# Shaping a nanobody interface against an aminoglycoside acetyltransferase

The target is a bacterial AAC(3)-I family aminoglycoside N-acetyltransferase.

Target sequence: MAADIRRLAAGDLPLMRDLNRLFAAVFDDHQSYGSAVPPDGWLEDLLGQEHVIALVALVDGEVKGGLVAYELMKFEQARREIYIYDLAVDGAYRRRGMATALIEQLRQIAHERGVWVVYVQADYGDDPAVALYTKLGSREDVMHFDITP

Starting nanobody, numbered sequentially along the chain: DVQLVESGGGLVQPGGSLRLSCAASGRTSSLDTMGWFRQAPGKEREFIGAINLEYDMKYYAVSEKGRFTISRDNSKNTLYLQMNSLRPEDTAVYYCAATSSSIGMWLAEKYDYWGQGTLVTVSS

Co-folded model of the target and the binder:
């Protein structure tokens, strides 16, 4: 069974919506991903930005994994970094290298852009994510704070 | 001991198509990834794409904009590269490569086994 990794462009709205549905299911978070679905124009604008990178892993044309990442230009040196915001793989497709493949494709993009680091966060207790990221990178523990505007 | 043999190269006019083949033989059971690279005169080897052999997961170079497609014949241990809309800048020696890991599979130094290459010339 063949699988392809593809970067989404502005014309790929159905795939982006499929990816959001996958995130909702995998994260068990239908409030964030379903209660206020973005209009087409919002997603077209988002996917048209060079600094926004949405990758999907397609199996028989269906989204079974994906990630959304953001590139940041930095201020302390003339360098760039990429933040992986969401990463998910359909439960039936885990332990088949799909998450690694998505990250490796992102690493190739990062390399070609001269990015000095790709980073990602995981919740405590998310043992599969922690195990994956430990295999691919170096762990640093930090606290996350929400501050109301 | 893995041996890789490319075939299908040749002279083609701009806008044309070619399909390259890579037959893998020997102790192929430990292979995880097969890939295609090319090297134009005076340039370093350039990643084109790769496939994970267990799941048929395909990876393409960022620079490839849909003209090239990787596939394989599960029954023959053969990797294919379909090249369409060829341009003179696609002129290069095309190499098949294989390795036991998909980590860093876009980097030539990660590949343990290489074919001898097949020349593709795109010229009017």
């Amino acid at each position: 069974m063949a699988a392809d990794i593809r970067r989404l462009a502005a014309g790929d709205l159905p795939l982006m919506r499929d990816l959001n549905r996958l995130f909702a299911a995998v994260f068990d978070d239908h409030q964030s991903y379903g209660s206020a679905v973005p209009p087409d124009g919002w997603l077209e604008d988002l996917l048209g930005q060079e600094h926004v990178i949405a990758l999907v892993a397609l199996v028989d044309g269906e989204v079974k994994g994906g990630l959304v990442a953001y590139e940041l230009m930095k201020f302390e040196q003339a360098r760039r970094e990429i933040y992986i915001y969401d990463l998910a793989v359909d439960g039936a497709y885990r332990r088949r290298g799909m998450a690694t493949a998505l990250i490796e494709q992102l690493r190739q993009i990062a390399h070609e852009r001269g990015v000095w680091v790709v980073y990602v966060q995981a919740d405590y207790g998310d043992d599969p994510a922690v195990a994956l990221y430990t295999k691919l990178g170096s762990r640093e523990d930090v606290m996350h704070f929400d501050i109301t505007p | 001991d893995v041996q890789l043999v490319e075939s299908g190269g040749g002279l083609v006019q701009p806008g044309g198509s070619l399909r390259l083949s890579c037959a893998a033989s020997g102790r192929t059971s430990s292979l995880d990834t097969m890939g295609w690279f090319r090297q134009a005169p005076g340039k370093e080897r350039e990643f084109i794409g790769a496939i994970n052999l267990e799941y048929d997961m395909k990876y393409y170079a960022v620079s490839e904009k849909g003209r090239f497609t990787i596939s394989r014949d599960n029954s023959k241990n053969t990797l294919y590269l379909q090249m369409n809309s060829l341009r003179p800048e696609d002129t290069a020696v095309y190499y098949c490569a294989a390795t036991s890991s998909s980590i860093g599979m876009w980097l030539a130094e990660k590949y343990d086994y290489w074919g001898q290459g097949t020349l593709v010339t795109v010229s009017s």

All structures and binding effects here are predictions from scoring computer-built interfaces, not measurements.

## CDR2 and CDR3 at the target surface

Round 1 applies Y55D, K58R and W106F to the starting nanobody, our first reference, and the variant scores far below it. In the reference, binder Y55 rests on target R96, binder K58 pairs its backbone with target A3 and I5, and binder W106 lies against target R107, Q108 and H111. The variant cannot be placed reliably, so the lost aromatic surface is only a possible cause.

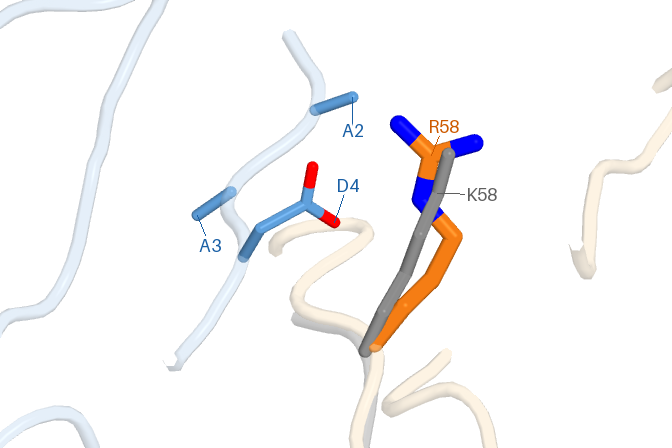
K58R near target A2, A3 and D4, overlaid on the reference pose, with the old side chain gray, the new one orange and target residues blue. Here and below, any dashes link polar atoms that lie close in one sampled model; the text goes by what most predictions agree on, which may be fewer bonds.

Round 2 tries M57R, K58Y and S102N, and predicted affinity decreases sharply. Binder M57 normally sits among target A3, I5, M98 and A101. Such a nonpolar patch would probably accommodate a charged arginine poorly, but no dependable pose emerges, and the other mutations may contribute.

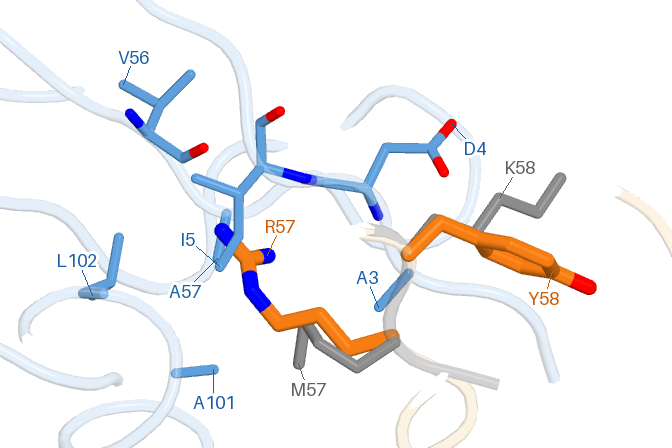
M57R and K58Y overlaid on the reference pose, near target A3, D4, I5 and A101.

Round 3 makes Y55W and Y59W, and the modelled interface improves greatly. Binder W55 keeps the tyrosine's packing on target R96, shifts its hydrogen bond from the backbone of R95 to that of R96, and reaches target M1 and M98. Where binder Y59 touched target I5 and A101, W59 lies against A101 and Q105 and hydrogen-bonds to the A101 backbone.

Tryptophan offers a broad ring and an NH donor, which plausibly suits a surface mixing nonpolar groups with accessible backbone. The two mutations share the credit, and this variant becomes the reference.

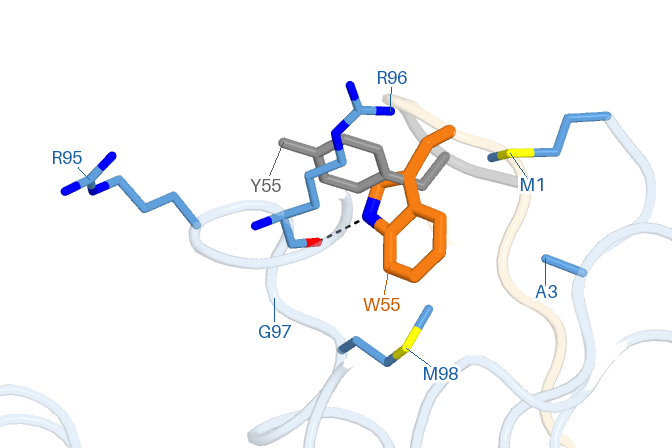
Y55W beside target M1, R95, R96 and M98.

Round 4 combines W59R, I103P and G104Q, with a strongly negative predicted effect. It removes the ring that sits on target A101 and Q105 and alters two CDR3 residues that meet target E104, I103 by packing and G104 through its backbone. Adding proline and removing glycine both restrict a loop's shape, though without a trustworthy pose that explanation is tentative.

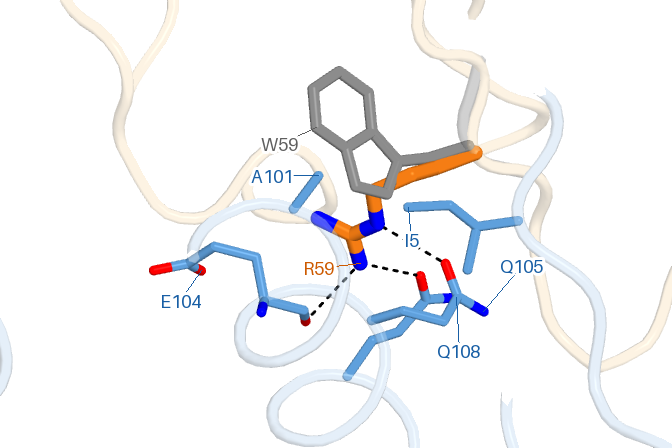
W59R with target I5, A101, E104 and Q105.

In round 5, D56K, S102G and L107I score far below the reference. All three original residues only graze the target. Afterwards, binder K56 rests on target A2, binder G102 remains marginal, and binder I107 lacks the leucine's light contact with target H111. These small shifts do not explain so large a loss.

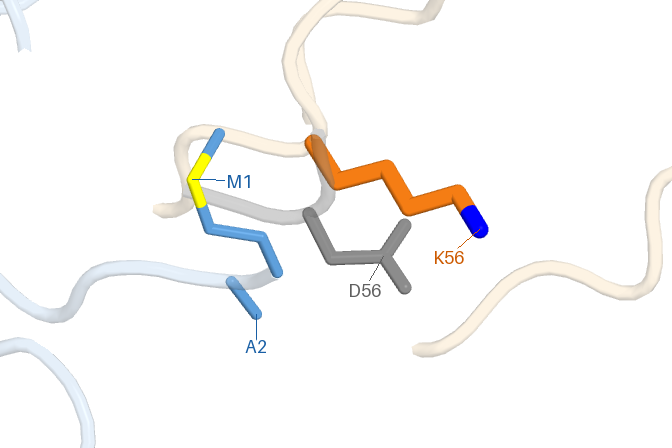
D56K beside target M1 and A2.

## The target's N-terminal strand and the neighbouring helix

Round 6 pairs E54K with K58R, and predicted affinity decreases. Binder position 54 has no lasting target contact either way. Binder R58 gains a salt bridge to target D4 but keeps only the A3 part of the lysine's backbone pairing with A3 and I5. Binder W59 and M105 also lose packing on target Q105 and E104, respectively. A new charge pair may not repay what is disturbed around it.

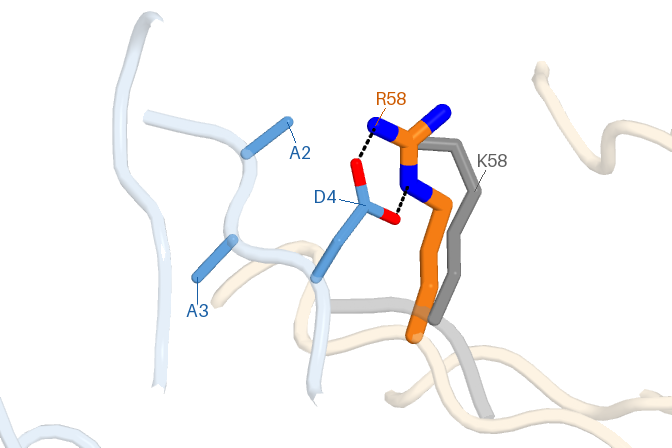
K58R alongside target A2, A3 and D4.

With K58R, W59Y and W106F in round 7, the modelled interface deteriorates. Binder R58 again gains the salt bridge to target D4 and loses the bond to I5. Binder Y59 touches target I5 but gives up the tryptophan's hold on A101 and Q105, while binder F106 keeps target R107, Q108 and H111 but no longer reaches E104. The smaller rings probably cover the helix less well.

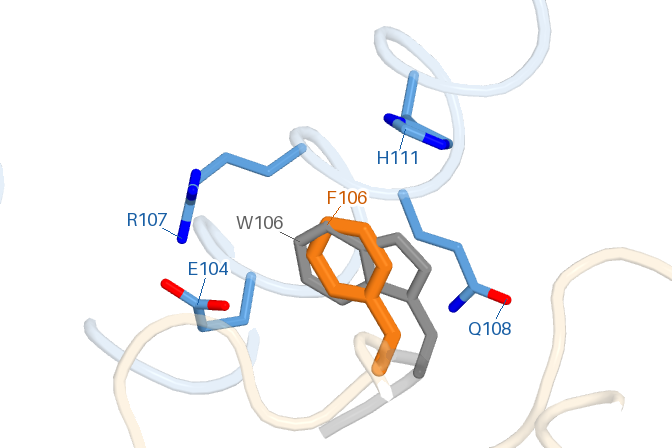
W106F against target E104, R107, Q108 and H111.

Round 8 introduces S102N, I103A and M105H, and the predicted effect is negative. Binder H105 preserves the methionine's packing on target E104 and adds a hydrogen bond to Q108. However, binder A103 only brushes E104, binder N102 has no stable contact, and framework V62 loses its hold on target Q108. The local gain seems to be outweighed by these losses.

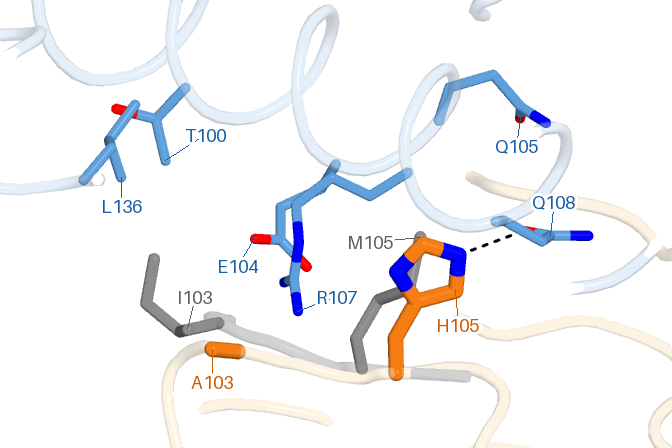
M105H and I103A near target E104, R107 and Q108.

Round 9, with D56W and W106E, scores far below the reference and yields no convincing pose. Binder W106 had spread across target E104, R107, Q108 and H111. Glutamate could in principle pair with R107, but it lacks the flat ring and might repel E104. The added bulk at binder position 56 could also matter.

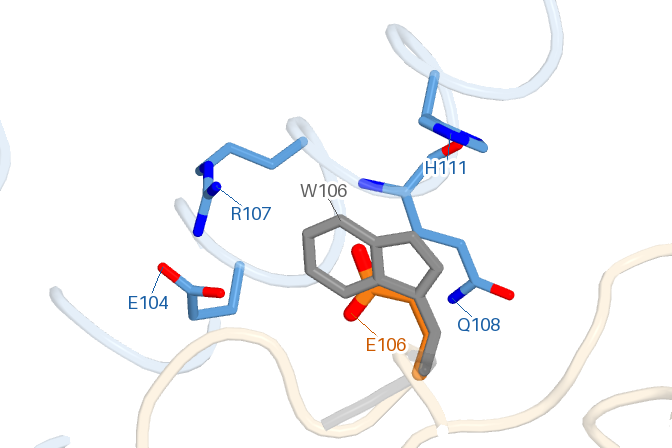
W106E overlaid on the reference pose, with target E104, R107, Q108 and H111.

## Around target A3 and E104

Round 10 brings in D56G, S102K and I103T, and predicted affinity increases. Binder G56 forms a backbone hydrogen bond with target A3, which the aspartate hardly touched in the reference, and binder W59 gains packing on target I5. Binder T103 rests on target E104 as isoleucine did, although binder W106 loses that contact.

Binder K102 only skims E104, so any benefit may come from longer-range charge attraction. No single mutation can be credited, and all three pass into the new reference.

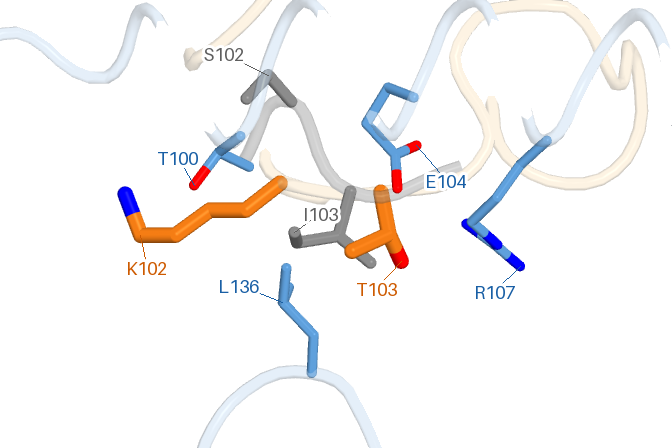
I103T and S102K near target T100, E104 and R107.

Round 11 tests G56D and K58R, and the predicted effect is negative. Binder D56 keeps the backbone bond to target A3 and adds packing on A2. Binder R58 once more bridges to target D4 while losing its bond to I5. Binder W59 also leaves I5, and binder Y60 loses its backbone bond to target Q108, suggesting that this whole stretch sits less snugly.

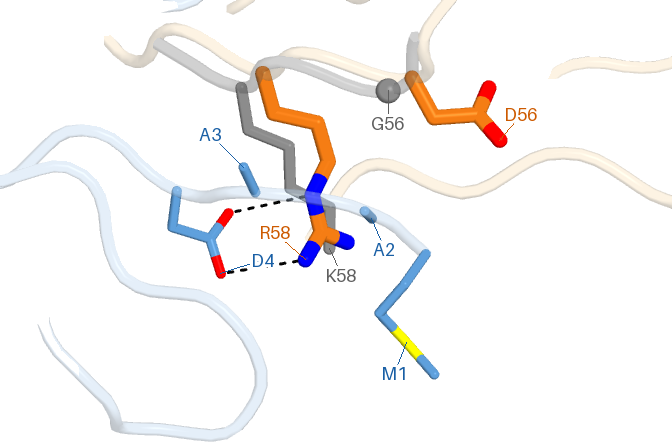
K58R and G56D along target M1 to D4.

After T103I and W106F in round 12, the modelled interface deteriorates severely. Binder residue 103 moves from target E104 to L136. Binder F106 meets the same residues as the tryptophan, yet binder W59 loses its hydrogen bond to target A101 and its packing on Q105. Since isoleucine was present in earlier references, the smaller ring is the likelier cause, though it is not isolated.

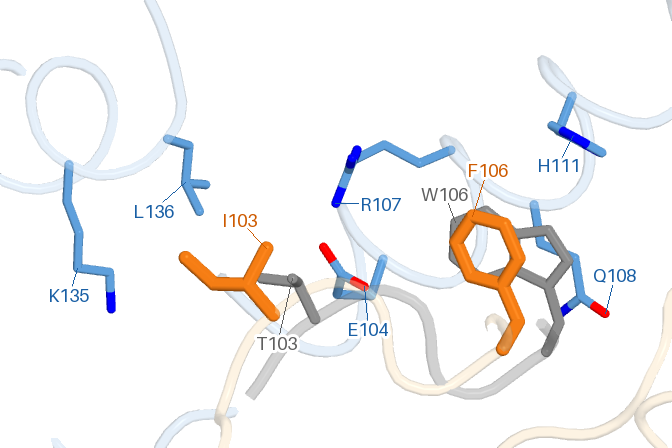
W106F and T103I with target E104, R107, H111 and L136.

## The aromatic contacts and the CDR2 strand

Round 13 makes W55Y, W59Y and W106Y, and predicted affinity decreases steeply. Binder Y55 still lies on target R96, and binder Y106 on target R107, Q108 and H111. Binder Y59 meets target A101 and E104 but lacks the A101 hydrogen bond and the packing on I5 and Q105. Being aromatic is apparently not enough across these sites, where ring size and donor placement may both count.

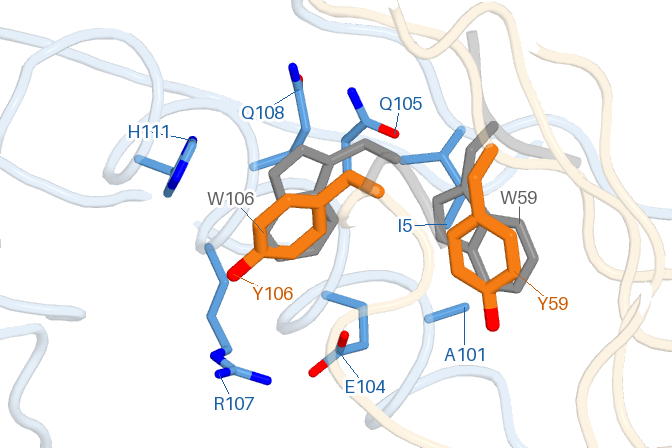
W106Y and W59Y with target I5, A101, Q108 and H111.

Round 14 installs W55E, G56E and K58E, and scores far below the reference. The ring on target R96 is gone, and an acid replaces the lysine beside target D4. Lost packing and charge repulsion are reasonable suspects, but the variant's placement is too uncertain to check them.

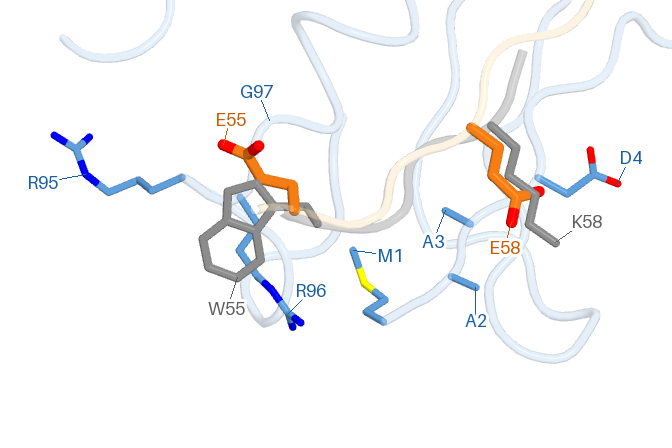
K58E and W55E with target A3, D4, R95 and R96.

For E54K, G56E and K58R in round 15, the predicted effect is positive, and the variant becomes the reference. Binder K54, like E54, makes no lasting contact. Binder E56 keeps the backbone bond to target A3 and adds packing on A2. Binder R58 now forms the salt bridge to target D4 while retaining the lysine's packing there and its pairing with both A3 and I5.

Compare rounds 6, 7 and 11, where R58 accompanies D56 and loses the I5 bond. The value of arginine appears to depend on its neighbours.

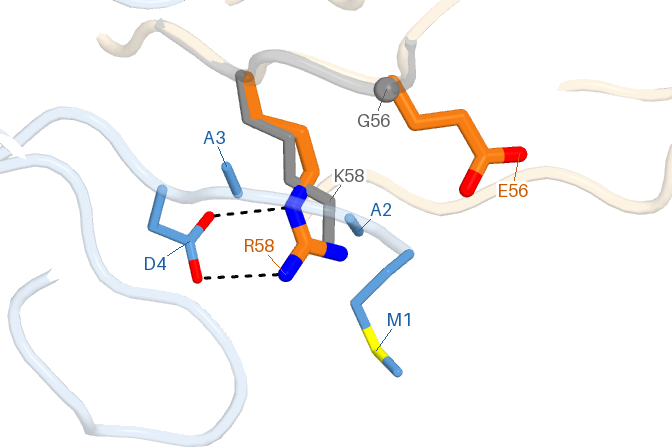
K58R and G56E beside target A2, A3 and D4.

Round 16 applies E56L, M105N and W106E, and the modelled interface deteriorates greatly, leaving no reliable pose. In the reference, binder E56 meets target A2 and A3, while binder M105 and W106 cover the helix from target E104 to H111. Smaller polar residues probably cannot replace that cover, consistent with round 9.

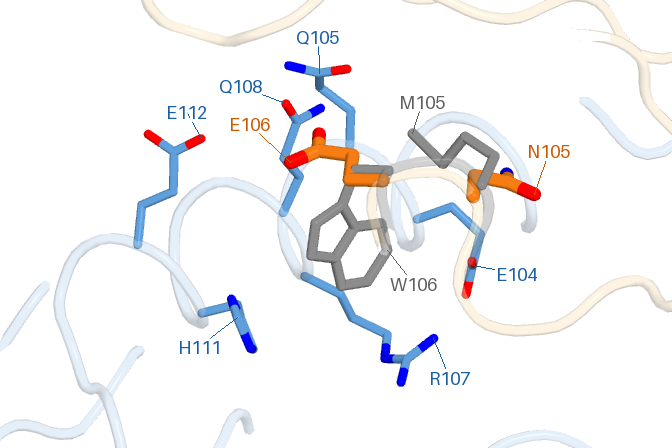
W106E and M105N overlaid on the reference pose, near target E104, R107, Q108 and H111.

## The whole interface

The best design is the round 15 variant, which scores far above the start and has a confidently predicted interface. Relative to the start, it carries E54K, Y55W, D56E, K58R, Y59W, S102K and I103T.

Final sequence: DVQLVESGGGLVQPGGSLRLSCAASGRTSSLDTMGWFRQAPGKEREFIGAINLKWEMRWYAVSEKGRFTISRDNSKNTLYLQMNSLRPEDTAVYYCAATSSKTGMWLAEKYDYWGQGTLVTVSS

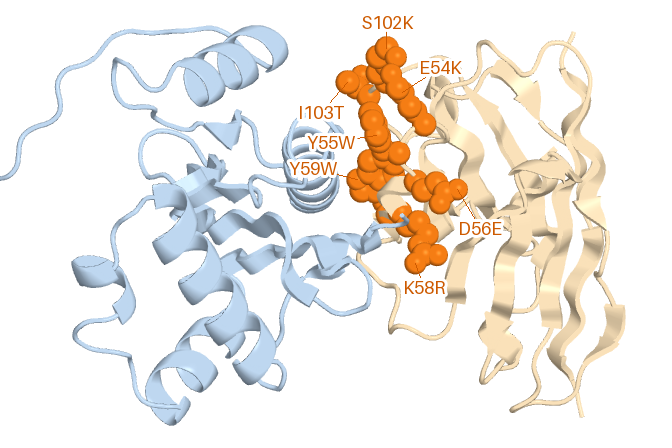
The final complex, with the target pale blue, the binder pale orange and side chains that differ from the start as orange spheres.

Along the target's N-terminal strand, the predictions favor backbone pairing from binder positions 56 and 58 to target A3 and I5, with nonpolar M57 between them. Glycine or glutamate can serve at 56. Position 58 suits a positive side chain near target D4, with arginine favored only in the combination that preserves the I5 bond.

The predictions also favor tryptophan at binder position 55 against target R96, at 59 against target I5, A101 and Q105, and at 106 against target R107, Q108 and H111. Binder T103, G104 and M105 supply packing and a backbone hydrogen bond at target E104, while framework F47, Y60 and V62 gather around target Q108.

The changes to avoid, all judged in combinations, are smaller rings or charges in place of those tryptophans, a charge at 57, a stiffer backbone at 103 and 104, and any new polar contact that comes at the expense of existing backbone bonds.